Designing a minibinder for a CREG-like beta-barrel protein

The chemical problem at this site is to cover oily and aromatic side chains while accommodating the acidic and basic groups beside them. The target is a CREG-like beta-barrel domain-containing protein from a Candidatus Rokubacteria bacterium, and the binder is a helical protein of 91 residues. All complexes here are modelled, and all binding outcomes are predictions rather than measurements.

Target: MSPPPAAPQPSYAERARKLVQLAPAGMLSTVSRRHAGHPFGSVMPYALDEQGTPLFLISAMAVHTQNLEADPRASLLVTPPDWSDNPLAGERVTLMGRAARVADDRQSVARAAYLDRHPEASQWADFGDFGFWWLEVADIYYVGGFGSMGWVTPAEYATARP

Starting binder: NKFLKVLTKFLLKLYKEYKKSGGDDREKLEELIEEFAELRQIAFALIFNGGSSKDLKEVFKLLKDIIKRAKKIVGDDSDEFDEFEEVLKEF

Computed backbone of the complex, before any changes:
């Protein structure tokens, strides 16, 4: 008796890329300016570039933006849309890195990428207090729903296809 | 969206007053700015991603309360504050 060969399993990088493509928002952690050194959490809609780099559209007036001005270190926790049914059994990924403002010569590319994913943001993207920021990913931790888990390098993440 | 433009105009006005302020008033205005920005983001979500009219009315009630608290701090009875309150009554 010979069982059929198992289908190839997607890598943790591929699973991470699929998850970030699927989810419309994540939980952004920033370093609090007000309570120095403490993590501060925000719900954060994001878009992606072709390498899976998160892109944010955020107001200069927001607490998380003031935090990033003071300390650019951040992480983005991403879960599937139905994560709350059984939170610890579900898939998740943490993207860690440094946030940076989108350069002036990249503004129209960032705007197009963000509005493709969040077309409603055309209603506020041009307000004078909003700006685009990338999360420049330095490391990734992936947890699958079946006990699979591990670190993913930025190179593996960037080159994996969702 | 007319309401989102009015909210943003008010937020920028509040920031201008914050820049002129000092001491305790500056700290209070900073906190009001942060609250207003957060509530504006909730309003974006309720308007464009589907929310109850009850929830949106509550958000605008809270935004009106921030306007009242800001007027108390800056002492400004300008037409701009009245305009913001009038537009928000439509909700």
């Amino acid at each position: 008796m010979s069982p059929p060969p198992a289908a190839p399993q997607p890598s943790y990088a591929e699973r991470a890329r699929k998850l970030v493509q699927l989810a419309p928002a994540g939980m952004l952690s920033t370093v609090s300016r007000r309570h120095a050194g403490h993590p501060f959490g925000s719900v954060m809609p994001y878009a992606l570039d072709e390498q899976g780099t998160p892109l944010f559209l955020i107001s200069a007036m927001a607490v998380h933006t003031q935090n990033l001005e003071a300390d650019p270190r951040a992480s983005l926790l991403v879960t599937p849309p139905d994560w709350s049914d059984n939170p610890l059994a579900g898939e998740r990924v943490t993207l860690m890195g440094r946030a940076a403002r989108v350069a002036d010569d990249r503004q129209s590319v960032a705007r197009a990428a963000y509005l493709d994913r969040h077309p409603e943001a055309s209603q506020w993207a041009d307000f004078g207090d909003f700006g685009f920021w990338w999360l420049e990913v330095a490391d990734i931790y992936y947890v699958g729903g079946f006990g699979s888990m591990g670190w993913v390098t930025p190179a593996e993440y960037a080159t994996a296809r969702p | 969206n007319k309401f989102l433009k009015v909210l943003t105009k008010f937020l920028l006005k509040l920031y201008k007053e914050y820049k002129k302020s000092g001491g305790d008033d500056r700290e209070k205005l900073e906190e009001l700015i942060e609250e207003f920005a957060e509530l504006r983001q909730i309003a974006f979500a309720l308007i464009f991603n589907g929310g109850s009219s009850k929830d949106l009315k509550e958000v605008f009630k809270l935004l009106k309360d921030i306007i009242k608290r800001a007027k108390k701090i800056v002492g400004d009875d300008s037409d701009e504050f009245d305009e913001f309150e009038e537009v928000l009554k439509e909700f």

Each trial mutates the template, meaning the best binder so far, and is judged against it.

Q: Should I worry about binding with L11F+Y15S+E30W+F48K?

A: Yes, predicted binding is far worse, and the template stays. In the template, Leu11 and Tyr15 of helix 1 touch target Met61. On helix 2, Glu30 pairs with target Arg33, and Phe48 lies against target Glu120, Gln123 and Trp124. The variant has no reliable pose, and no single mutation can be blamed.

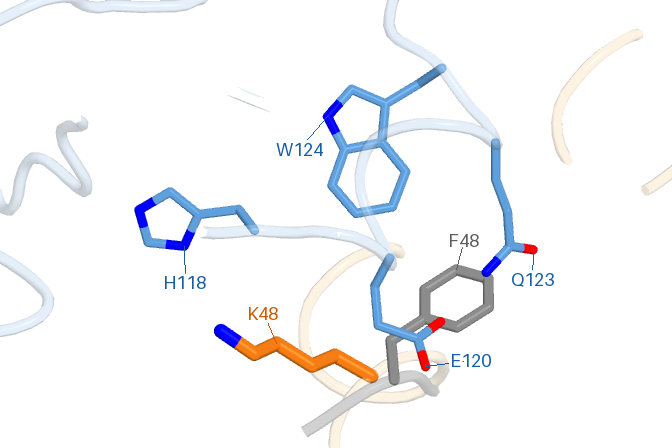
F48K beside target His118, Glu120, Gln123 and Trp124, with the old side chain gray, the new one orange and target residues blue. In every panel, a dashed line is a polar contact in that particular model; the discussion ignores those that don't recur across predictions.

Q: Which direction does binding move with Y15D?

A: Upward, by prediction, so this becomes the template. The small, acidic Asp15 touches target Met61 just as tyrosine does. An aromatic ring seems unnecessary here, but the contacts do not explain the gain.

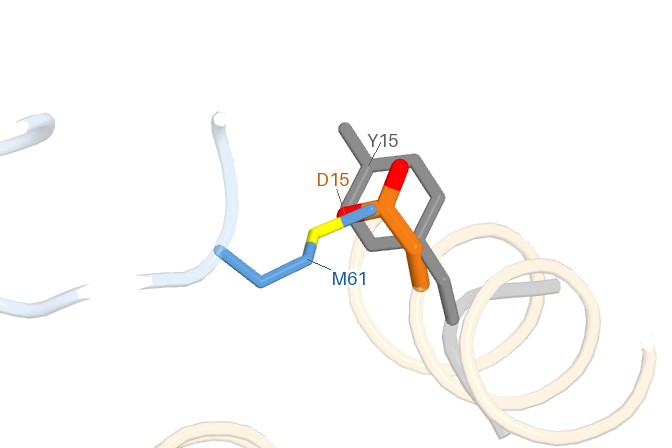
Y15D beside target Met61.

Q: Does F44D compromise recognition of the target?

A: Yes, predicted recognition falls sharply, and the mutation is dropped. Phe44, on helix 2, nestles against target Trp124, Phe127 and Phe130, whereas the aspartate variant finds no dependable pose. Burying a carboxylate among those rings would probably cost hydration while giving up aromatic packing.

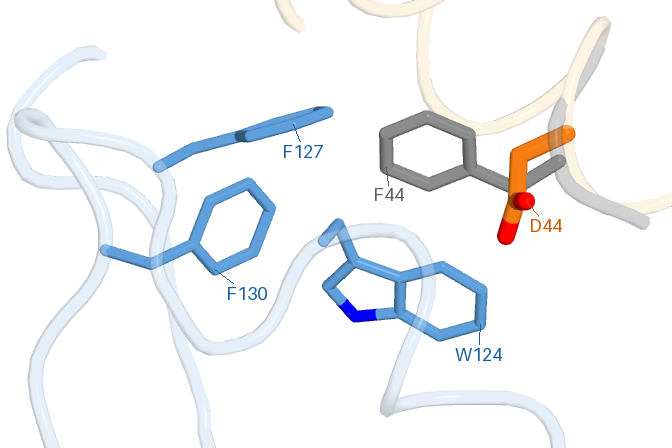
F44D beside target Trp124, Phe127 and Phe130.

Q: Is K5Y+E17Q+E34Q+I47M cause for worry?

A: No, it should enhance binding, and all four mutations join the template. Gln34, on helix 2, keeps glutamate's contact with target Val63 and adds a hydrogen bond to target Gln66. Tyr5 only grazes target Phe127, where lysine rests more fully, and positions 17 and 47 make no lasting contact before or after. The hydrogen bond is a plausible contributor, though it is not tested alone.

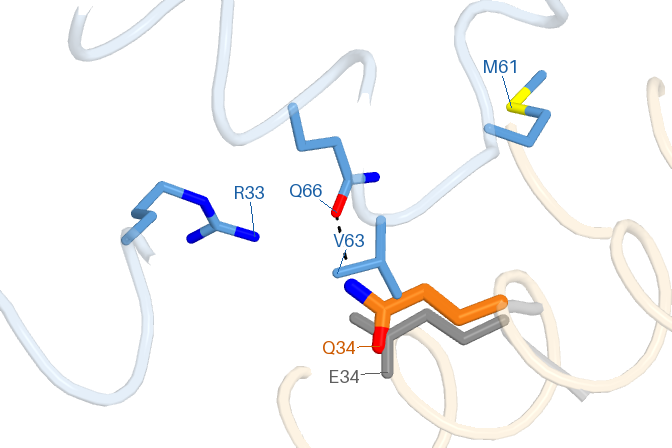
E34Q beside target Arg33, Met61, Val63 and Gln66.

Q: Which way does binding go with R40H+N49M?

A: Steeply downward in the prediction, with no trustworthy pose, so the template stands. On helix 2, Arg40 forms a salt bridge with target Asp129 and leans on target Phe130, while Asn49 only brushes target Glu120. Histidine is shorter and usually neutral, making the loss of arginine the likelier cause.

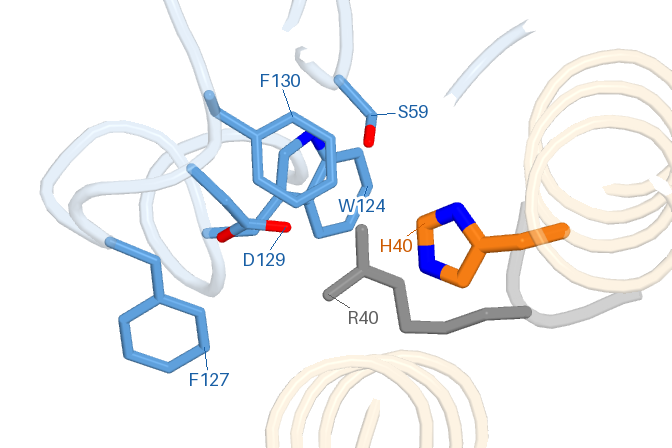
R40H beside target Ser59, Trp124, Phe127, Asp129 and Phe130.

Q: Does L4F+F44V+F48Y impair recognition?

A: Yes, modelled recognition is far poorer, and the set is discarded. Phe4 meets target Phe127 as leucine does. Val44, however, keeps target Trp124 while losing Phe127 and Phe130. Tyr48 loses target Trp124 and only skims Glu120 and Gln123. Thinner coverage of the target's rings probably explains the drop, suggesting that hydrophobicity at position 44 needs bulk too.

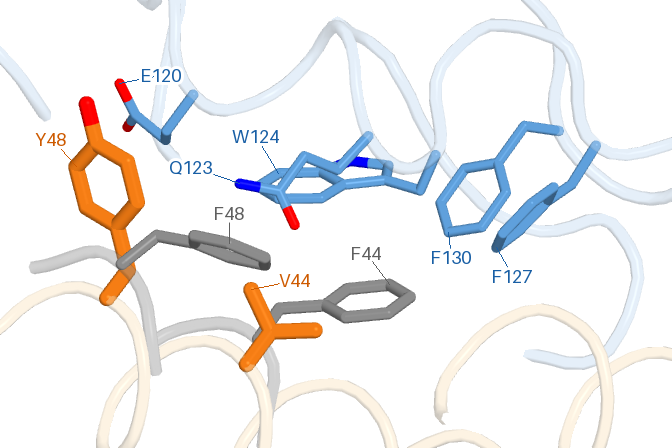
F48Y+F44V beside target Glu120, Gln123, Trp124, Phe127 and Phe130.

Q: Could E30L+Q41M+N49K wreck binding?

A: No, binding is predicted to improve, and these helix 2 mutations are carried forward. Met41 settles onto target Trp124 and Phe130, which glutamine hardly reaches, and Lys49 turns a glancing contact with target Glu120 into a salt bridge. Leu30 gives up the salt bridge to target Arg33, while binder Glu27 gains one with target Arg34. Methionine's flexible, nonpolar chain should suit the rings, but the credit belongs to the set.

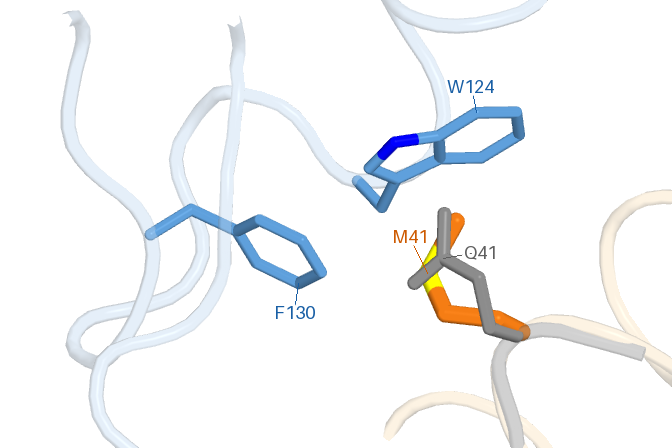
Q41M beside target Trp124 and Phe130.

Q: Where does K13E take binding?

A: Nowhere; the prediction stays about flat, and the template keeps Lys13. Neither side chain at this helix 1 position contacts the target steadily, which may be why reversing the charge matters little.

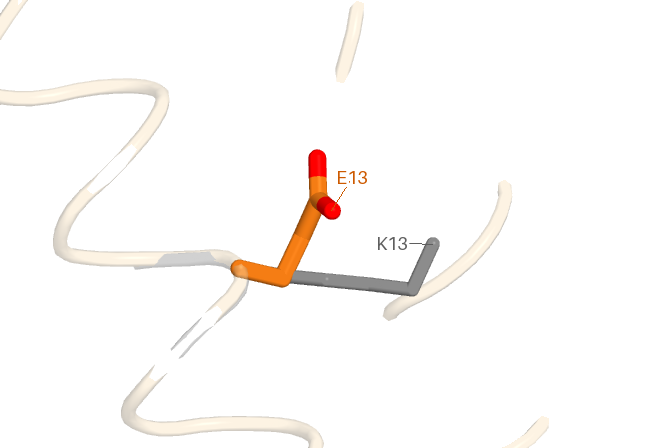
K13E, with no target residue near enough to draw.

Q: Is recognition compromised by L4A+K9N?

A: No, predicted recognition improves, giving a new template. On helix 1, Ala4 still touches target Phe127, and Tyr5 now rests properly against it. Position 9 makes no steady contact either way. Binder Glu27 loses its bridge to target Arg34, and Phe48 loses target Glu120. The smaller alanine may let Tyr5 approach, although the two mutations are not separated.

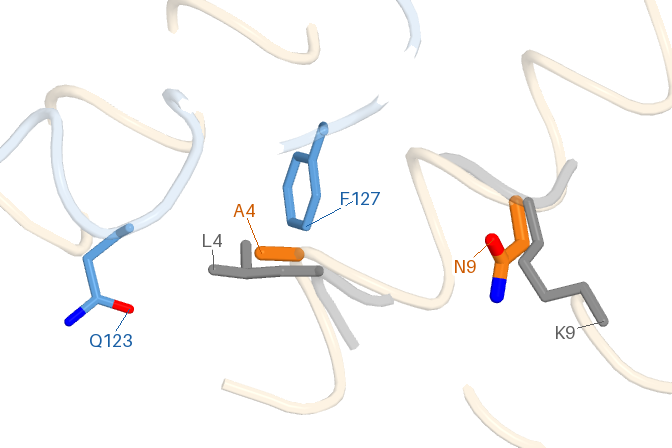
L4A+K9N beside target Gln123 and Phe127.

Q: Should L11N+R40L worry me?

A: Yes, binding is predicted to worsen greatly, and neither is kept. Leu40 retains target Phe130 but cannot make arginine's salt bridge to target Asp129 or the hydrogen bond it now has with target Ser59. Asn11 still touches target Met61, though with a polar group. Binder Leu12 picks up target Asp129, while Ala4 and Phe44 lose target Phe127. Packing alone seems a poor substitute for arginine's polar bonds, but Asn11 may share the blame.

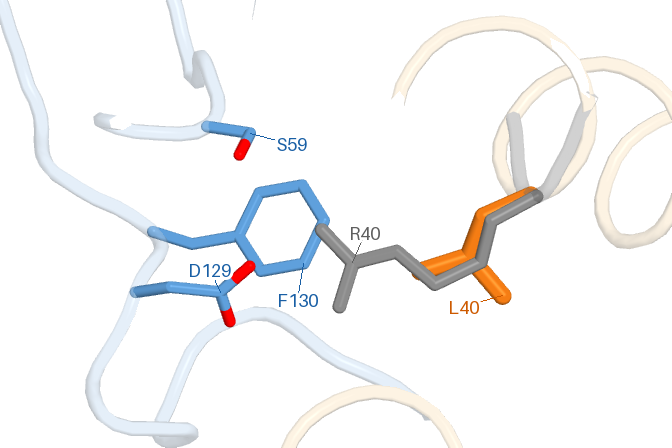
R40L beside target Ser59, Asp129 and Phe130.

Q: In which direction does Q34E+K49F move binding?

A: Downward, by prediction, so the template holds. Glu34 keeps target Val63 but loses the hydrogen bond to target Gln66, perhaps because a carboxylate cannot donate one as an amide can. Phe49 touches target Glu120, as Lys49 does in this template, but offers the acid no positive charge. Either change could account for the decline.

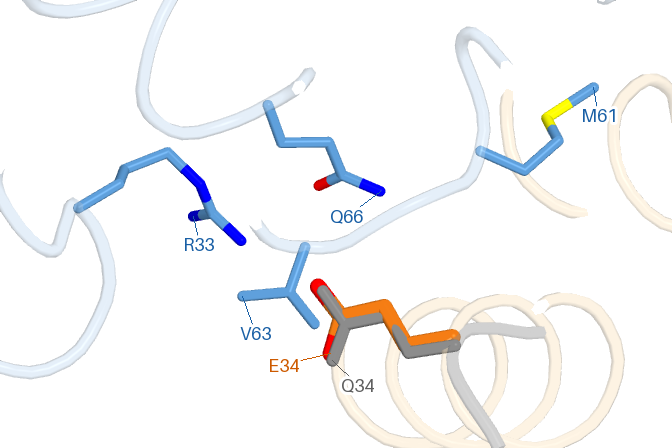
Q34E beside target Arg33, Met61, Val63 and Gln66.

Q: Does E31W+I33F harm recognition?

A: Yes, computed recognition is much weaker, and both helix 2 mutations are rejected. Trp31 trades a salt bridge with target Arg34 for a faint touch. Phe33 contacts target Met61 as isoleucine does. The missing charge pair is the visible loss, though extra bulk at position 33 may also matter.

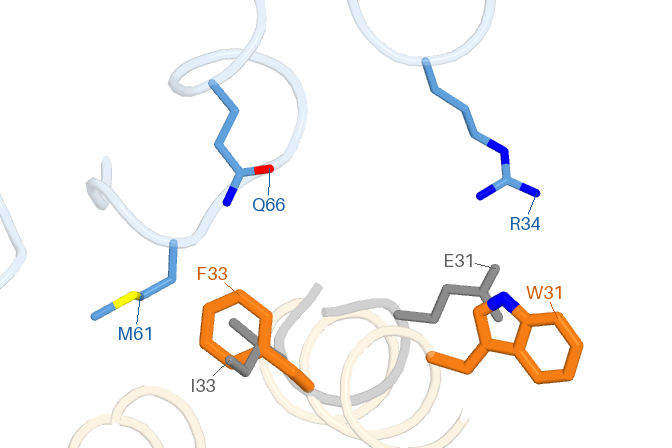
I33F+E31W beside target Arg34, Met61 and Gln66.

Q: Need I worry about A37F?

A: Yes, binding is expected to worsen, so Ala37 stays. Alanine, on helix 2, touches target Met61, and phenylalanine reaches target Ser59 and Ala62 as well. Yet the binder's Glu31, Arg40 and Phe44 lose their links to target Arg34, Ser59 and Phe130, respectively. The ring probably wedges the helix out of position, so added contact here costs contact elsewhere.

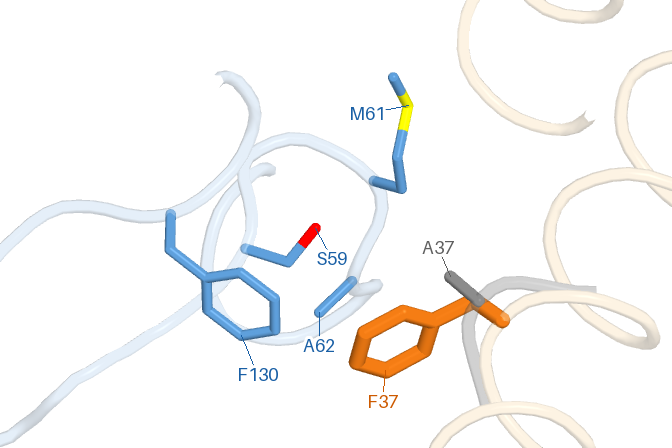
A37F beside target Ser59, Met61, Ala62 and Phe130.

Q: Which way does Y5F+R40D+F48Y+K49D shift binding?

A: Far downward in the model, with no credible pose, and the template is unchanged. Aspartates replace Arg40 and Lys49, which face target Asp129 and Glu120, so charge repulsion is a likely cause. The hydroxyl changes at position 5, by target Phe127, and position 48, by target Gln123 and Trp124, cannot be judged separately.

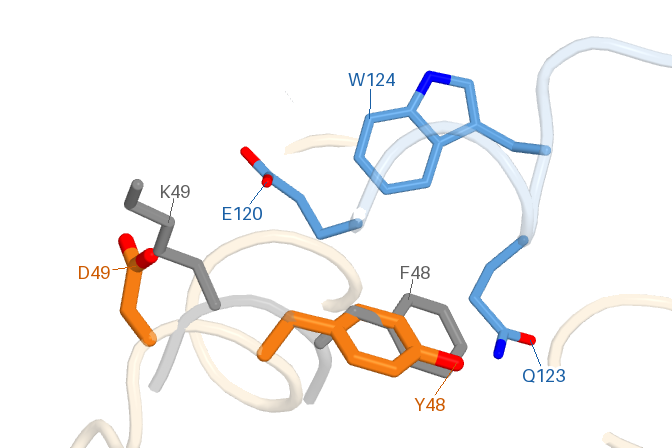
F48Y+K49D, laid onto the template's pose, beside target Glu120, Gln123 and Trp124.

Q: Does T8Q+F48R+K49A weaken recognition?

A: Yes, predicted recognition drops steeply, and none is retained. Arg48 forms a salt bridge with target Glu120 but abandons Gln123 and Trp124, while Ala49 loses target Glu120. Gln8 preserves threonine's contact with target Phe127. Binder Asn1 gains a hydrogen bond to target Gln123, but Phe44 slips off target Phe127 and Phe130. The new polar bonds apparently cannot repay the lost aromatic packing.

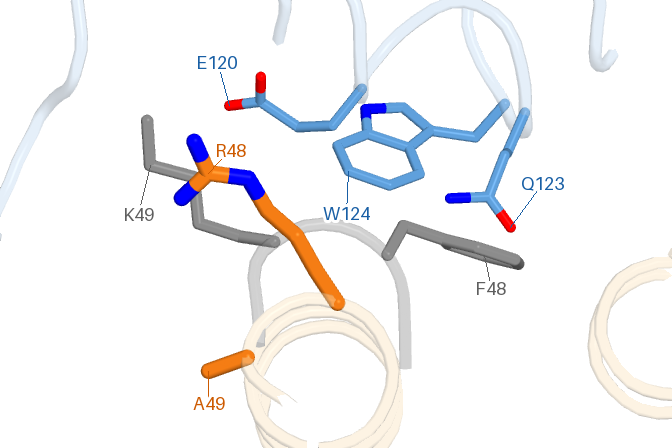
F48R+K49A beside target Glu120, Gln123 and Trp124.

Q: Might L30A+R40G+F44Y wreck binding?

A: Yes, predicted binding is far worse and the pose uncertain, so the template remains. Leu30 only grazes target Arg33 and Gln66, so probably matters least. Gly40 removes the side chain serving target Ser59, Asp129 and Phe130 and may loosen the helix, while Tyr44 adds a hydroxyl where phenylalanine meets the target's rings.

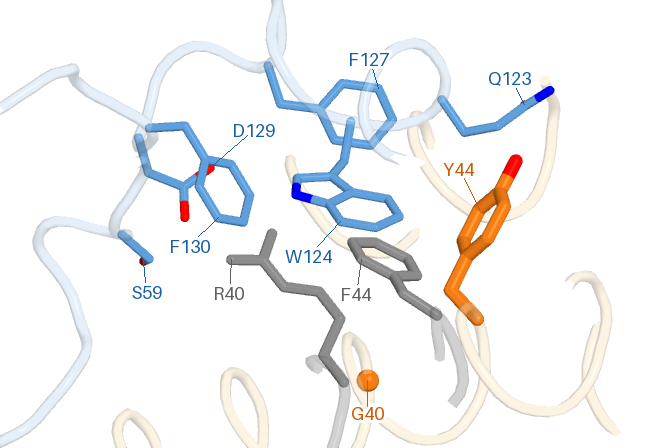
F44Y+R40G, laid onto the template's pose, beside target Ser59, Gln123, Trp124, Phe127, Asp129 and Phe130.

Q: Where does binding go with A37S+F48L?

A: Sharply downward, by prediction, and the pair is set aside. Ser37 keeps alanine's contact with target Met61. Leu48 touches target Glu120 instead of Gln123 and Trp124, while Phe44 loses target Phe130 and Lys49 loses target Glu120. Leucine seems unable to stand in for the flat ring, although serine's polarity may contribute.

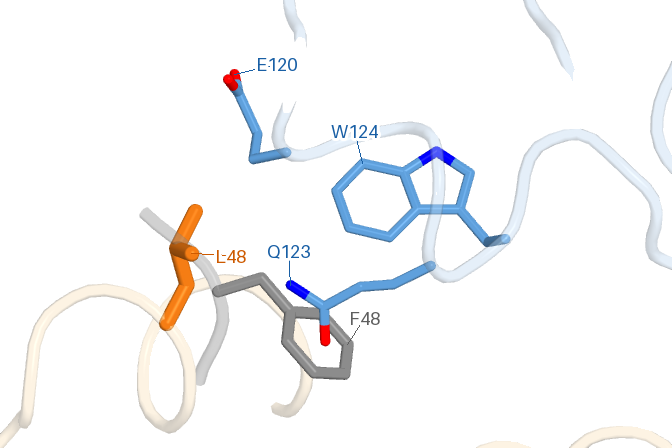
F48L beside target Glu120, Gln123 and Trp124.

The best design overall is the template reached with L4A+K9N, carrying L4A+K5Y+K9N+Y15D+E17Q+E30L+E34Q+Q41M+I47M+N49K. It is predicted to bind far better than the start, and its interface is modelled with confidence.

Final binder: NKFAYVLTNFLLKLDKQYKKSGGDDREKLLELIQEFAELRMIAFALMFKGGSSKDLKEVFKLLKDIIKRAKKIVGDDSDEFDEFEEVLKEF

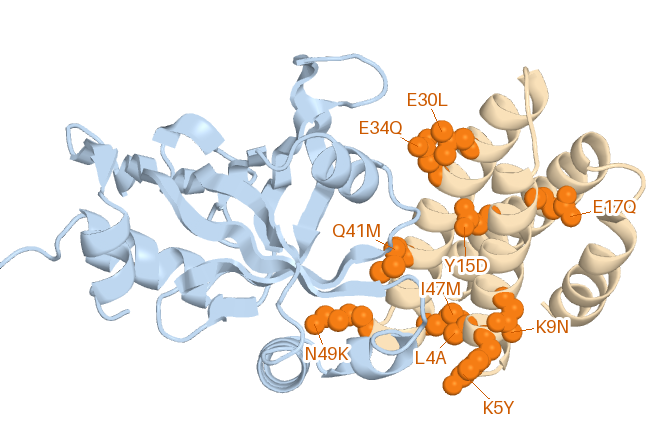
The final complex, with the target pale blue, the binder pale orange and side chains that differ from the start as orange spheres.

The predictions favor a binder that covers the target's Trp124, Phe127 and Phe130. Binder Phe44 is central, flanked by Met41 and Phe48, with Ala4, Tyr5 and Thr8 around target Phe127. Binder Leu11, Asp15, Ile33 and a small residue at position 37 surround target Met61.

They also favor matched polar partners on the binder: Arg40 for target Asp129 and Ser59, Glu31 for target Arg34, Gln34 for target Gln66, and Lys49 near target Glu120. They disfavor aspartate at position 44 and a bulky ring at 37, each tested alone. Every replacement of Arg40 or Phe48 also fares far worse in the predictions, though always alongside other mutations.